Mutating a nanobody against a Clostridium DNA alkylation repair protein

The surface this nanobody covered on the Clostridium DNA alkylation repair protein was mostly helical, with aromatic and aliphatic patches set among charged side chains. Every structure and effect on binding described here was computed, not measured.

Target sequence: MNNVIKEKLSILAEPKYQKFSSGLLPGIHNILGVRLPELRKIAKKLAKGDWQCYLQNASDDSFEEIMLQGMTIGYVKSELSDILPYITTFVNKIDNWSVCDSFCSGLKLPKQYPKEMWEYLMPYLSDTGEYHMRFGVVMLLFYYIDDNHIDEILKLFDGIKHPGYYVKMSVAWAISICYIKFPEKTMEFLKNNTLDDMTYNKALQKVIESLQIDKDTKSLMRNMKRK

Starting nanobody: QVQLVESGGGLVQAGGSLRLSCAASGYIRVIMDMGWFRQAPGKEREGVAAMNFDLGITLYADSVKGRFTISRDKGKNTVYLQMDSLKPEDTATYYCAALVFDDNWDFYEQWGQGTQVTVSS

Predicted structure:
Amino acid sequence: MNNVIKEKLSILAEPKYQKFSSGLLPGIHNILGVRLPELRKIAKKLAKGDWQCYLQNASDDSFEEIMLQGMTIGYVKSELSDILPYITTFVNKIDNWSVCDSFCSGLKLPKQYPKEMWEYLMPYLSDTGEYHMRFGVVMLLFYYIDDNHIDEILKLFDGIKHPGYYVKMSVAWAISICYIKFPEKTMEFLKNNTLDDMTYNKALQKVIESLQIDKDTKSLMRNMKRK
Amino acid sequence: QVQLVESGGGLVQAGGSLRLSCAASGYIRVIMDMGWFRQAPGKEREGVAAMNFDLGITLYADSVKGRFTISRDKGKNTVYLQMDSLKPEDTATYYCAALVFDDNWDFYEQWGQGTQVTVSS
């Protein structure tokens, strides 16, 4: 299995794309230069085959081999209980925000299993791992900012005290999306919260940068920044 | 449906300048990275310049460092490539590319259709 995948990736690799793309993905090494659409074609086939055998034996040697694992999990059609252990194993391999966020994008399970995935995600929001907590935050950001969860989500984000930079940035990002979707509730939260100053100010800055926010609101938010 | 539209290509004399722009439109939540690639006839496509769209960190191919400058306008979801001191070997089709999240949080790579740059000697 792994030798066939390694050979296919080597054939699909584009050396000039590889050299350039490695500069765009900071902190990532062993990039082969295989384009995302080619990876998705492989992952879709893997998900329809013996995907459990693939994931159990998959190589982590290259960026593309890690990406394939995450994509494959996202394409699997199986019972939730079969998939969850593989999600947990894959999250342990995440060491950068790009792999984290692209995995969350493909992991559409909350659309089918909103209650079960909510409960599955809650332990990540108290985890000590930077990318464990980012995974939890980004999954809430992508799938749970709605009428049913907005009050709980703002409370959960206010409780996050993790020192990791990429956790703080994900919380700031998520709060900015909360503002776009629920401006009144999120403004109330922004005026009365326990966020650290870095997360708080970054959330305001992301709202200020949004195309969906009027000039008067941007001015108000600039004046709300902590010094 | 995200679309990338390049503009600003054309014919220019060696030593001249052109400015390319690429506007992203459609249902876009976040632009992660945006940049420029080029392909000359009979050659492999190669990266020219790119940036992390949020942080503004830039990357340049060695062949264009000091001559080309990438910049962005977050308010317009647009990147620019200022191309100075153009050489005949810069002749190529220039493609804009972006890594994006759309309004459904789908993550994908989007490409423009390309714009021709021709540098005469």

Numbering runs sequentially along each chain, not by an antibody scheme. All mutations were in the nanobody, and each mutant was compared with the baseline, the best design up to that point.

The first mutant was D54E+W105R. In CDR2, D54 formed a salt bridge with target K206 and lay near E209. In CDR3, W105 rested against target L141, F142, W173 and I177, with a backbone hydrogen bond to S105. The predicted verdict was greatly reduced binding. No reliable pose emerged. Putting a charge into a hydrophobic patch was a plausible cause, though the mutations were not separated.

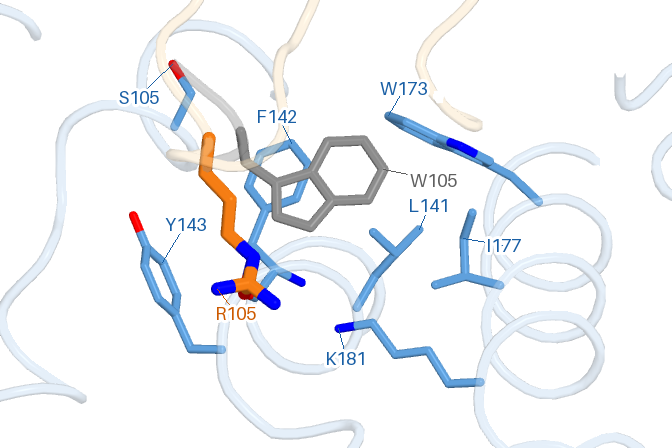
W105R, with the old side chain gray, the new one orange, and target residues including L141, F142, W173 and I177 blue. Only one of the repeated predictions is pictured each time, with dashes for its possible hydrogen bonds; only those that persist from model to model count as bonds in the text.

F107G removed a CDR3 ring that touched target L36 and S102, at a position whose backbone bonded to target R40 and S105. The change was computed to be strongly destabilizing for binding. The nanobody could not be placed confidently, perhaps because glycine both gave up packing and loosened the loop.

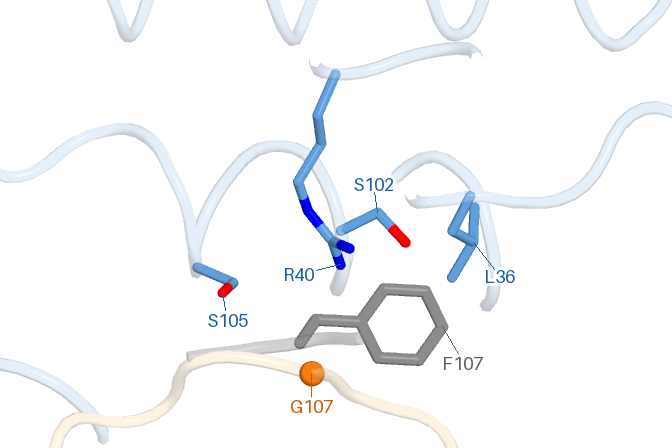
F107G beside target L36, R40, S102 and S105.

L59D+F101L altered a CDR2 leucine lying on target F20 and G23, and a CDR3 phenylalanine touching target D101, S105, F142 and W173. Modelled engagement persisted about unchanged, and the baseline was kept. D59 only grazed the target, but L101 still reached target F142 and W173, and nanobody W105 gained a hydrogen bond to the F142 backbone while leaving W173. Gains and losses may have cancelled.

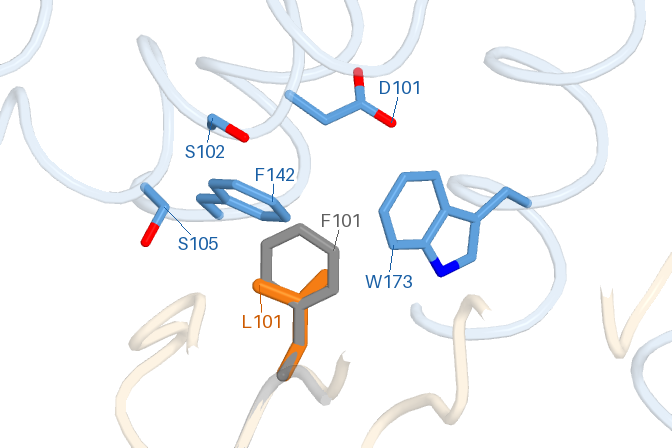
F101L beside target D101, S105, F142 and W173.

F101V put a smaller, branched side chain in place of that same ring. In silico, affinity declined sharply, and no dependable pose was found. In this background, valine may have supplied too little packing to hold the loop.

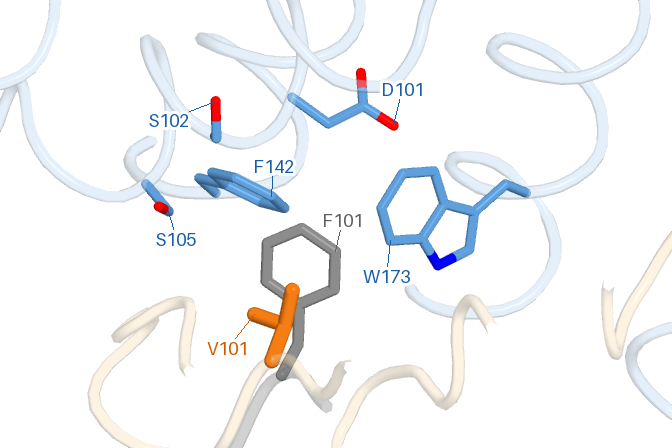
F101V beside target D101, S105, F142 and W173.

E109A trimmed a CDR3 glutamate that hydrogen bonded to target Y17 and touched P37. The predicted interaction was badly undermined. The binding mode became uncertain, suggesting that this polar contact helped position the nanobody.

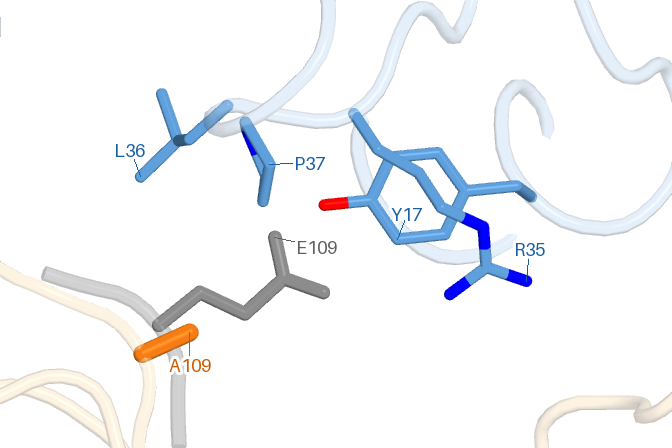
E109A beside target Y17, R35, L36 and P37.

L59I reshaped the side chain on target F20 and G23. It seemed inconsequential for predicted binding and was not kept. Isoleucine preserved those contacts and added target L24, so the patch apparently accepted either shape.

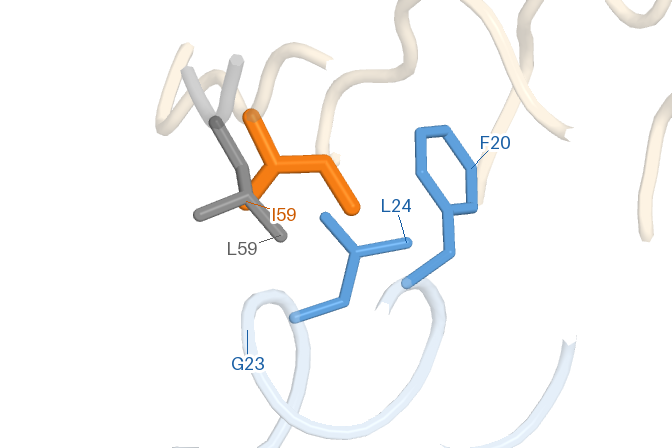
L59I beside target F20, G23 and L24.

F101H+W105A replaced the CDR3 aromatics that shared target F142 and W173. The computed verdict was much weaker binding, without a trustworthy pose. Lost hydrophobic packing was the likely reason, although neither mutation could be blamed alone.

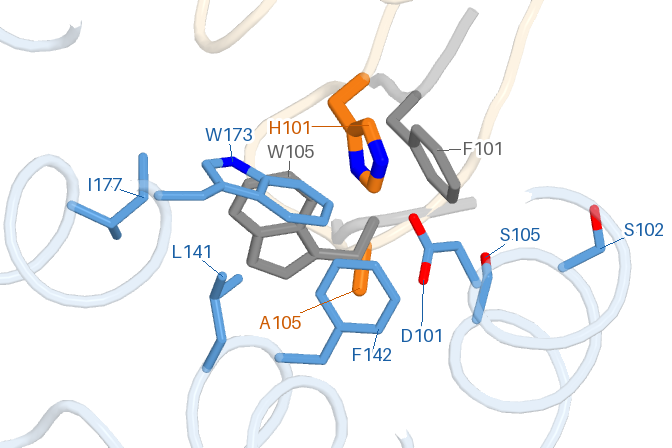
F101H+W105A beside target D101, L141, F142, W173 and I177.

M32F replaced a CDR1 methionine that leaned on target W97. This was predicted to destabilize binding. The ring kept W97 and also reached target D101, where it may have crowded the carboxylate without offering a polar partner.

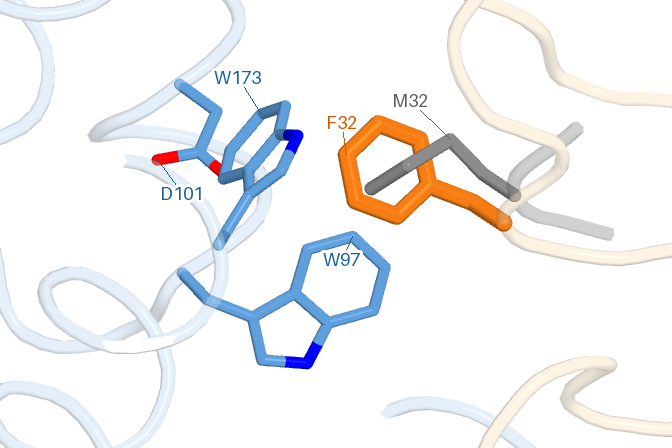
M32F beside target W97, D101 and W173.

M32Y exchanged the same methionine on target W97 for tyrosine. Modelled engagement intensified, and this became the baseline. Y32 touched the same residues as phenylalanine had, but also hydrogen bonded to target D101 and the W97 backbone. Since the rings differ only by a hydroxyl, those bonds probably made the difference.

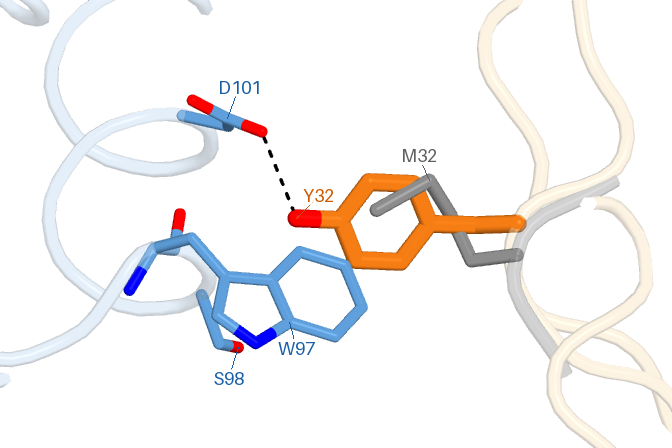
M32Y beside target W97, S98 and D101.

F101V was then made on the Y32 baseline, where F101 still touched target D101, S105, F142 and W173. In silico, affinity improved, and the mutation was carried forward. Valine retained only F142, while nanobody R29 gained a backbone hydrogen bond to target W173, L99 met target W97, and E44 met target K16. The same mutation had been very damaging with M32, so Y32 probably supplied enough anchoring for the interface to resettle around a smaller residue.

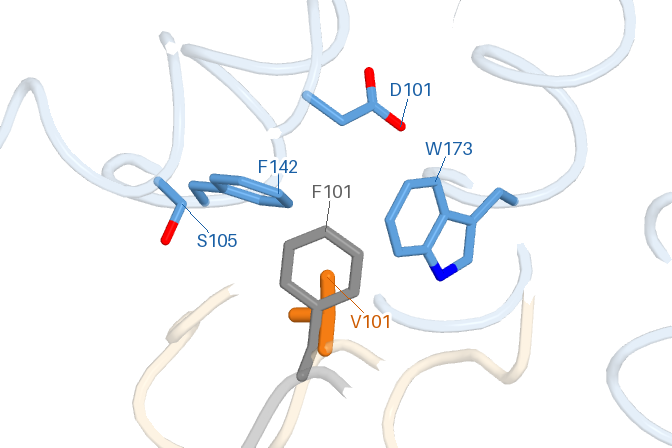
F101V beside target D101, S105, F142 and W173.

D54S+Y108D changed an aspartate now paired with target K202 and a CDR3 tyrosine that skimmed target R40. The modelled interaction was undermined. D108 formed a salt bridge with R40, but S54 had no charge for K202, and nanobody K74 lost its bridge to target E209. The new ion pair apparently did not repay those losses.

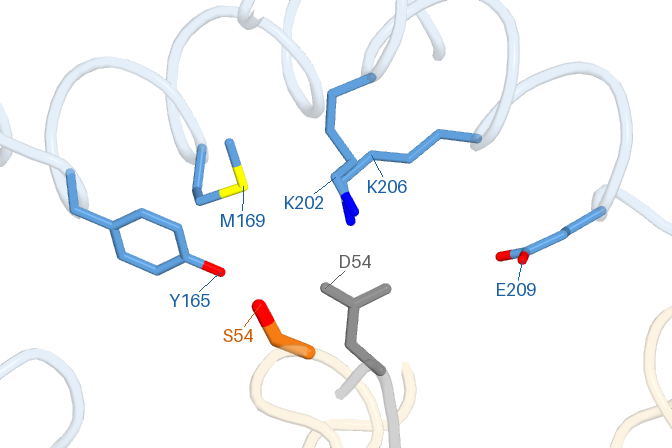
D54S beside target Y165, M169, K202, K206 and E209.

L55F enlarged a CDR2 residue in marginal contact with target Y165. It appeared unfavorable to predicted binding. F55 settled against Y165 and nanobody D54 regained target K206, while nanobody F107 lost target S98. These contacts did not clearly explain the decline.

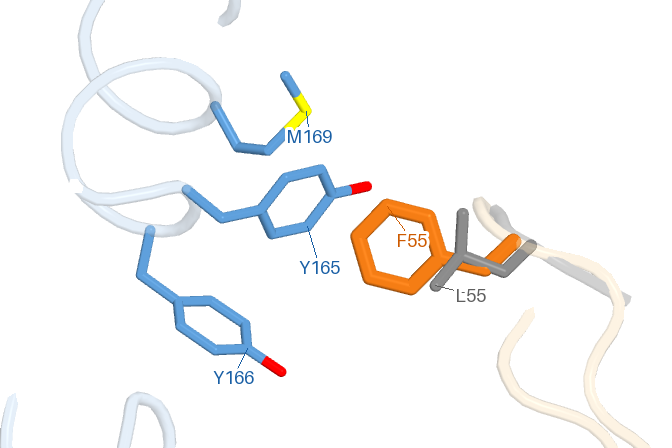
L55F beside target Y165, Y166 and M169.

D54E+W105F lengthened the acid paired with target K202 and shrank the ring on target L141, F142 and I177. The predicted verdict was reduced binding. E54 bridged to target K202 and K206, but F105 lacked the I177 contact and the hydrogen bond to the F142 backbone. The smaller ring may have filled the patch less well, though D54E could also have contributed.

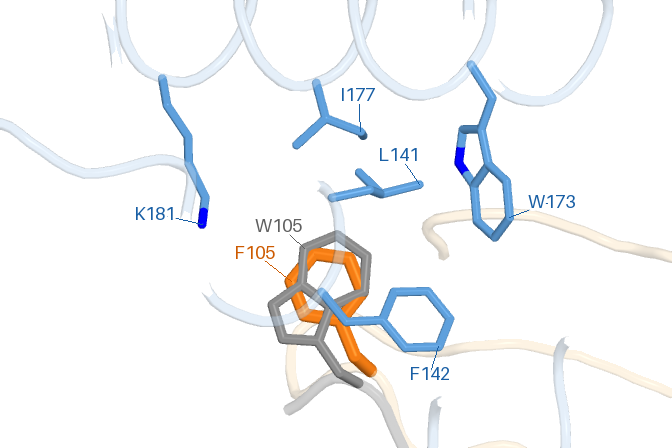
W105F beside target L141, F142, W173 and I177.

N52P changed a CDR2 asparagine that only brushed target L24. It was computed to be severely destabilizing for binding, and gave no convincing pose. With so little direct contact to lose, proline more likely distorted the loop backbone.

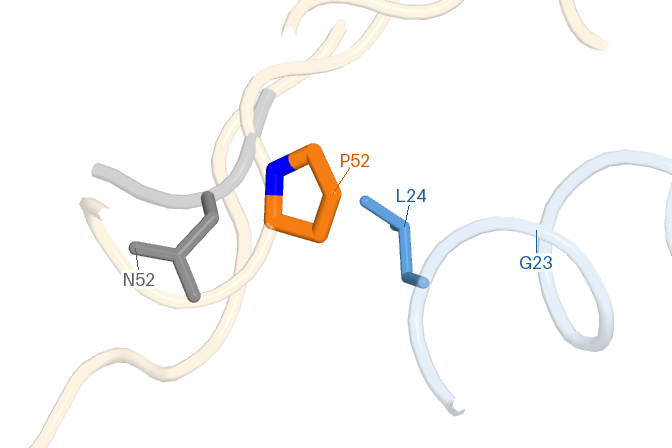
N52P, laid onto the earlier design's pose, beside target G23 and L24.

F107N put a small amide where the ring now lay against target L36, S98, D101 and S102. Predicted engagement waned drastically, and the complex could not be modelled confidently. Together with the glycine result, this suggested a need for hydrophobic bulk here.

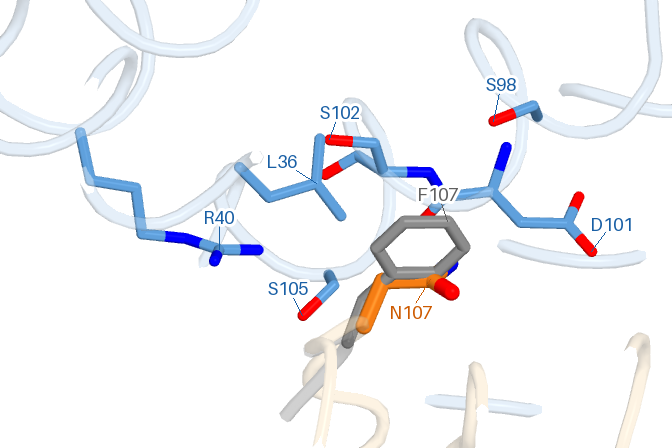
F107N, laid onto the earlier design's pose, beside target L36, S98, D101 and S102.

V101S made the side chain on target F142 smaller and polar. The computed interaction was greatly weakened. Serine held no consistent contact, nanobody Y32 lost its hold on target D101, and R29 lost its bond to target W173. Some nonpolar bulk here seemed to support the neighboring contacts.

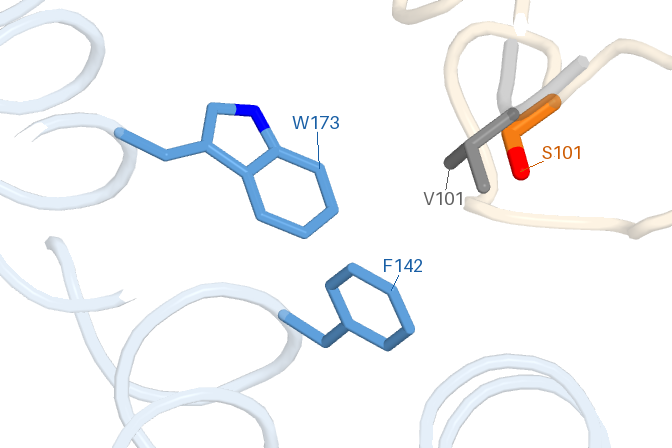
V101S beside target F142 and W173.

I57R+Y108K placed positive charges at a CDR2 position with no stable target contact and at the CDR3 position skimming target R40. The pair seemed favorable to predicted binding and was kept. R57 only grazed target P26, and nanobody K108 did the same at target L36 and R40. Elsewhere, nanobody E109 gained packing and a hydrogen bond to the backbone at target L36, and N77 reached target L211, while W105 lost its bond to target F142. The benefit may have been indirect, and neither mutation could be credited alone.

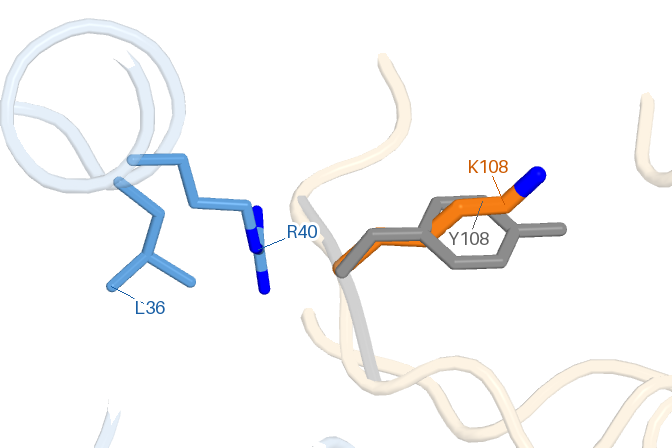
Y108K beside target L36 and R40.

The best design overall was M32Y+I57R+F101V+Y108K, with a confidently modelled interface and far better predicted binding than the start.

Final nanobody: QVQLVESGGGLVQAGGSLRLSCAASGYIRVIYDMGWFRQAPGKEREGVAAMNFDLGRTLYADSVKGRFTISRDKGKNTVYLQMDSLKPEDTATYYCAALVVDDNWDFKEQWGQGTQVTVSS

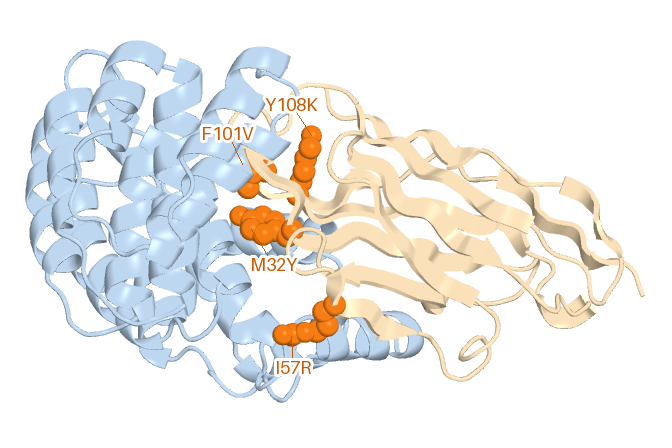
The whole final complex, with the target pale blue, the nanobody pale orange and the side chains that differ from the start as orange spheres.

For this target, the predictions favored large CDR3 aromatics: tryptophan at nanobody position 105 against target L141, F142 and I177, and phenylalanine at 107 against target L36 and S102. They also favored glutamate at 109 for target Y17, and tyrosine at 32 to cover target W97 while hydrogen bonding to D101. Position 101 suited a nonpolar side chain on target F142, with valine preferred only once Y32 was present. Around the edges, the best model kept nanobody D54 and K74 paired with target K202 and E209, and carried basic residues at 57 and 108 together, while 59 tolerated leucine or isoleucine. The predictions argued against small replacements at 107, alanine at 109, serine at 101, phenylalanine at 32 or 55, and proline at 52. Every mutant that gave up W105 also fared worse, although each carried a second mutation.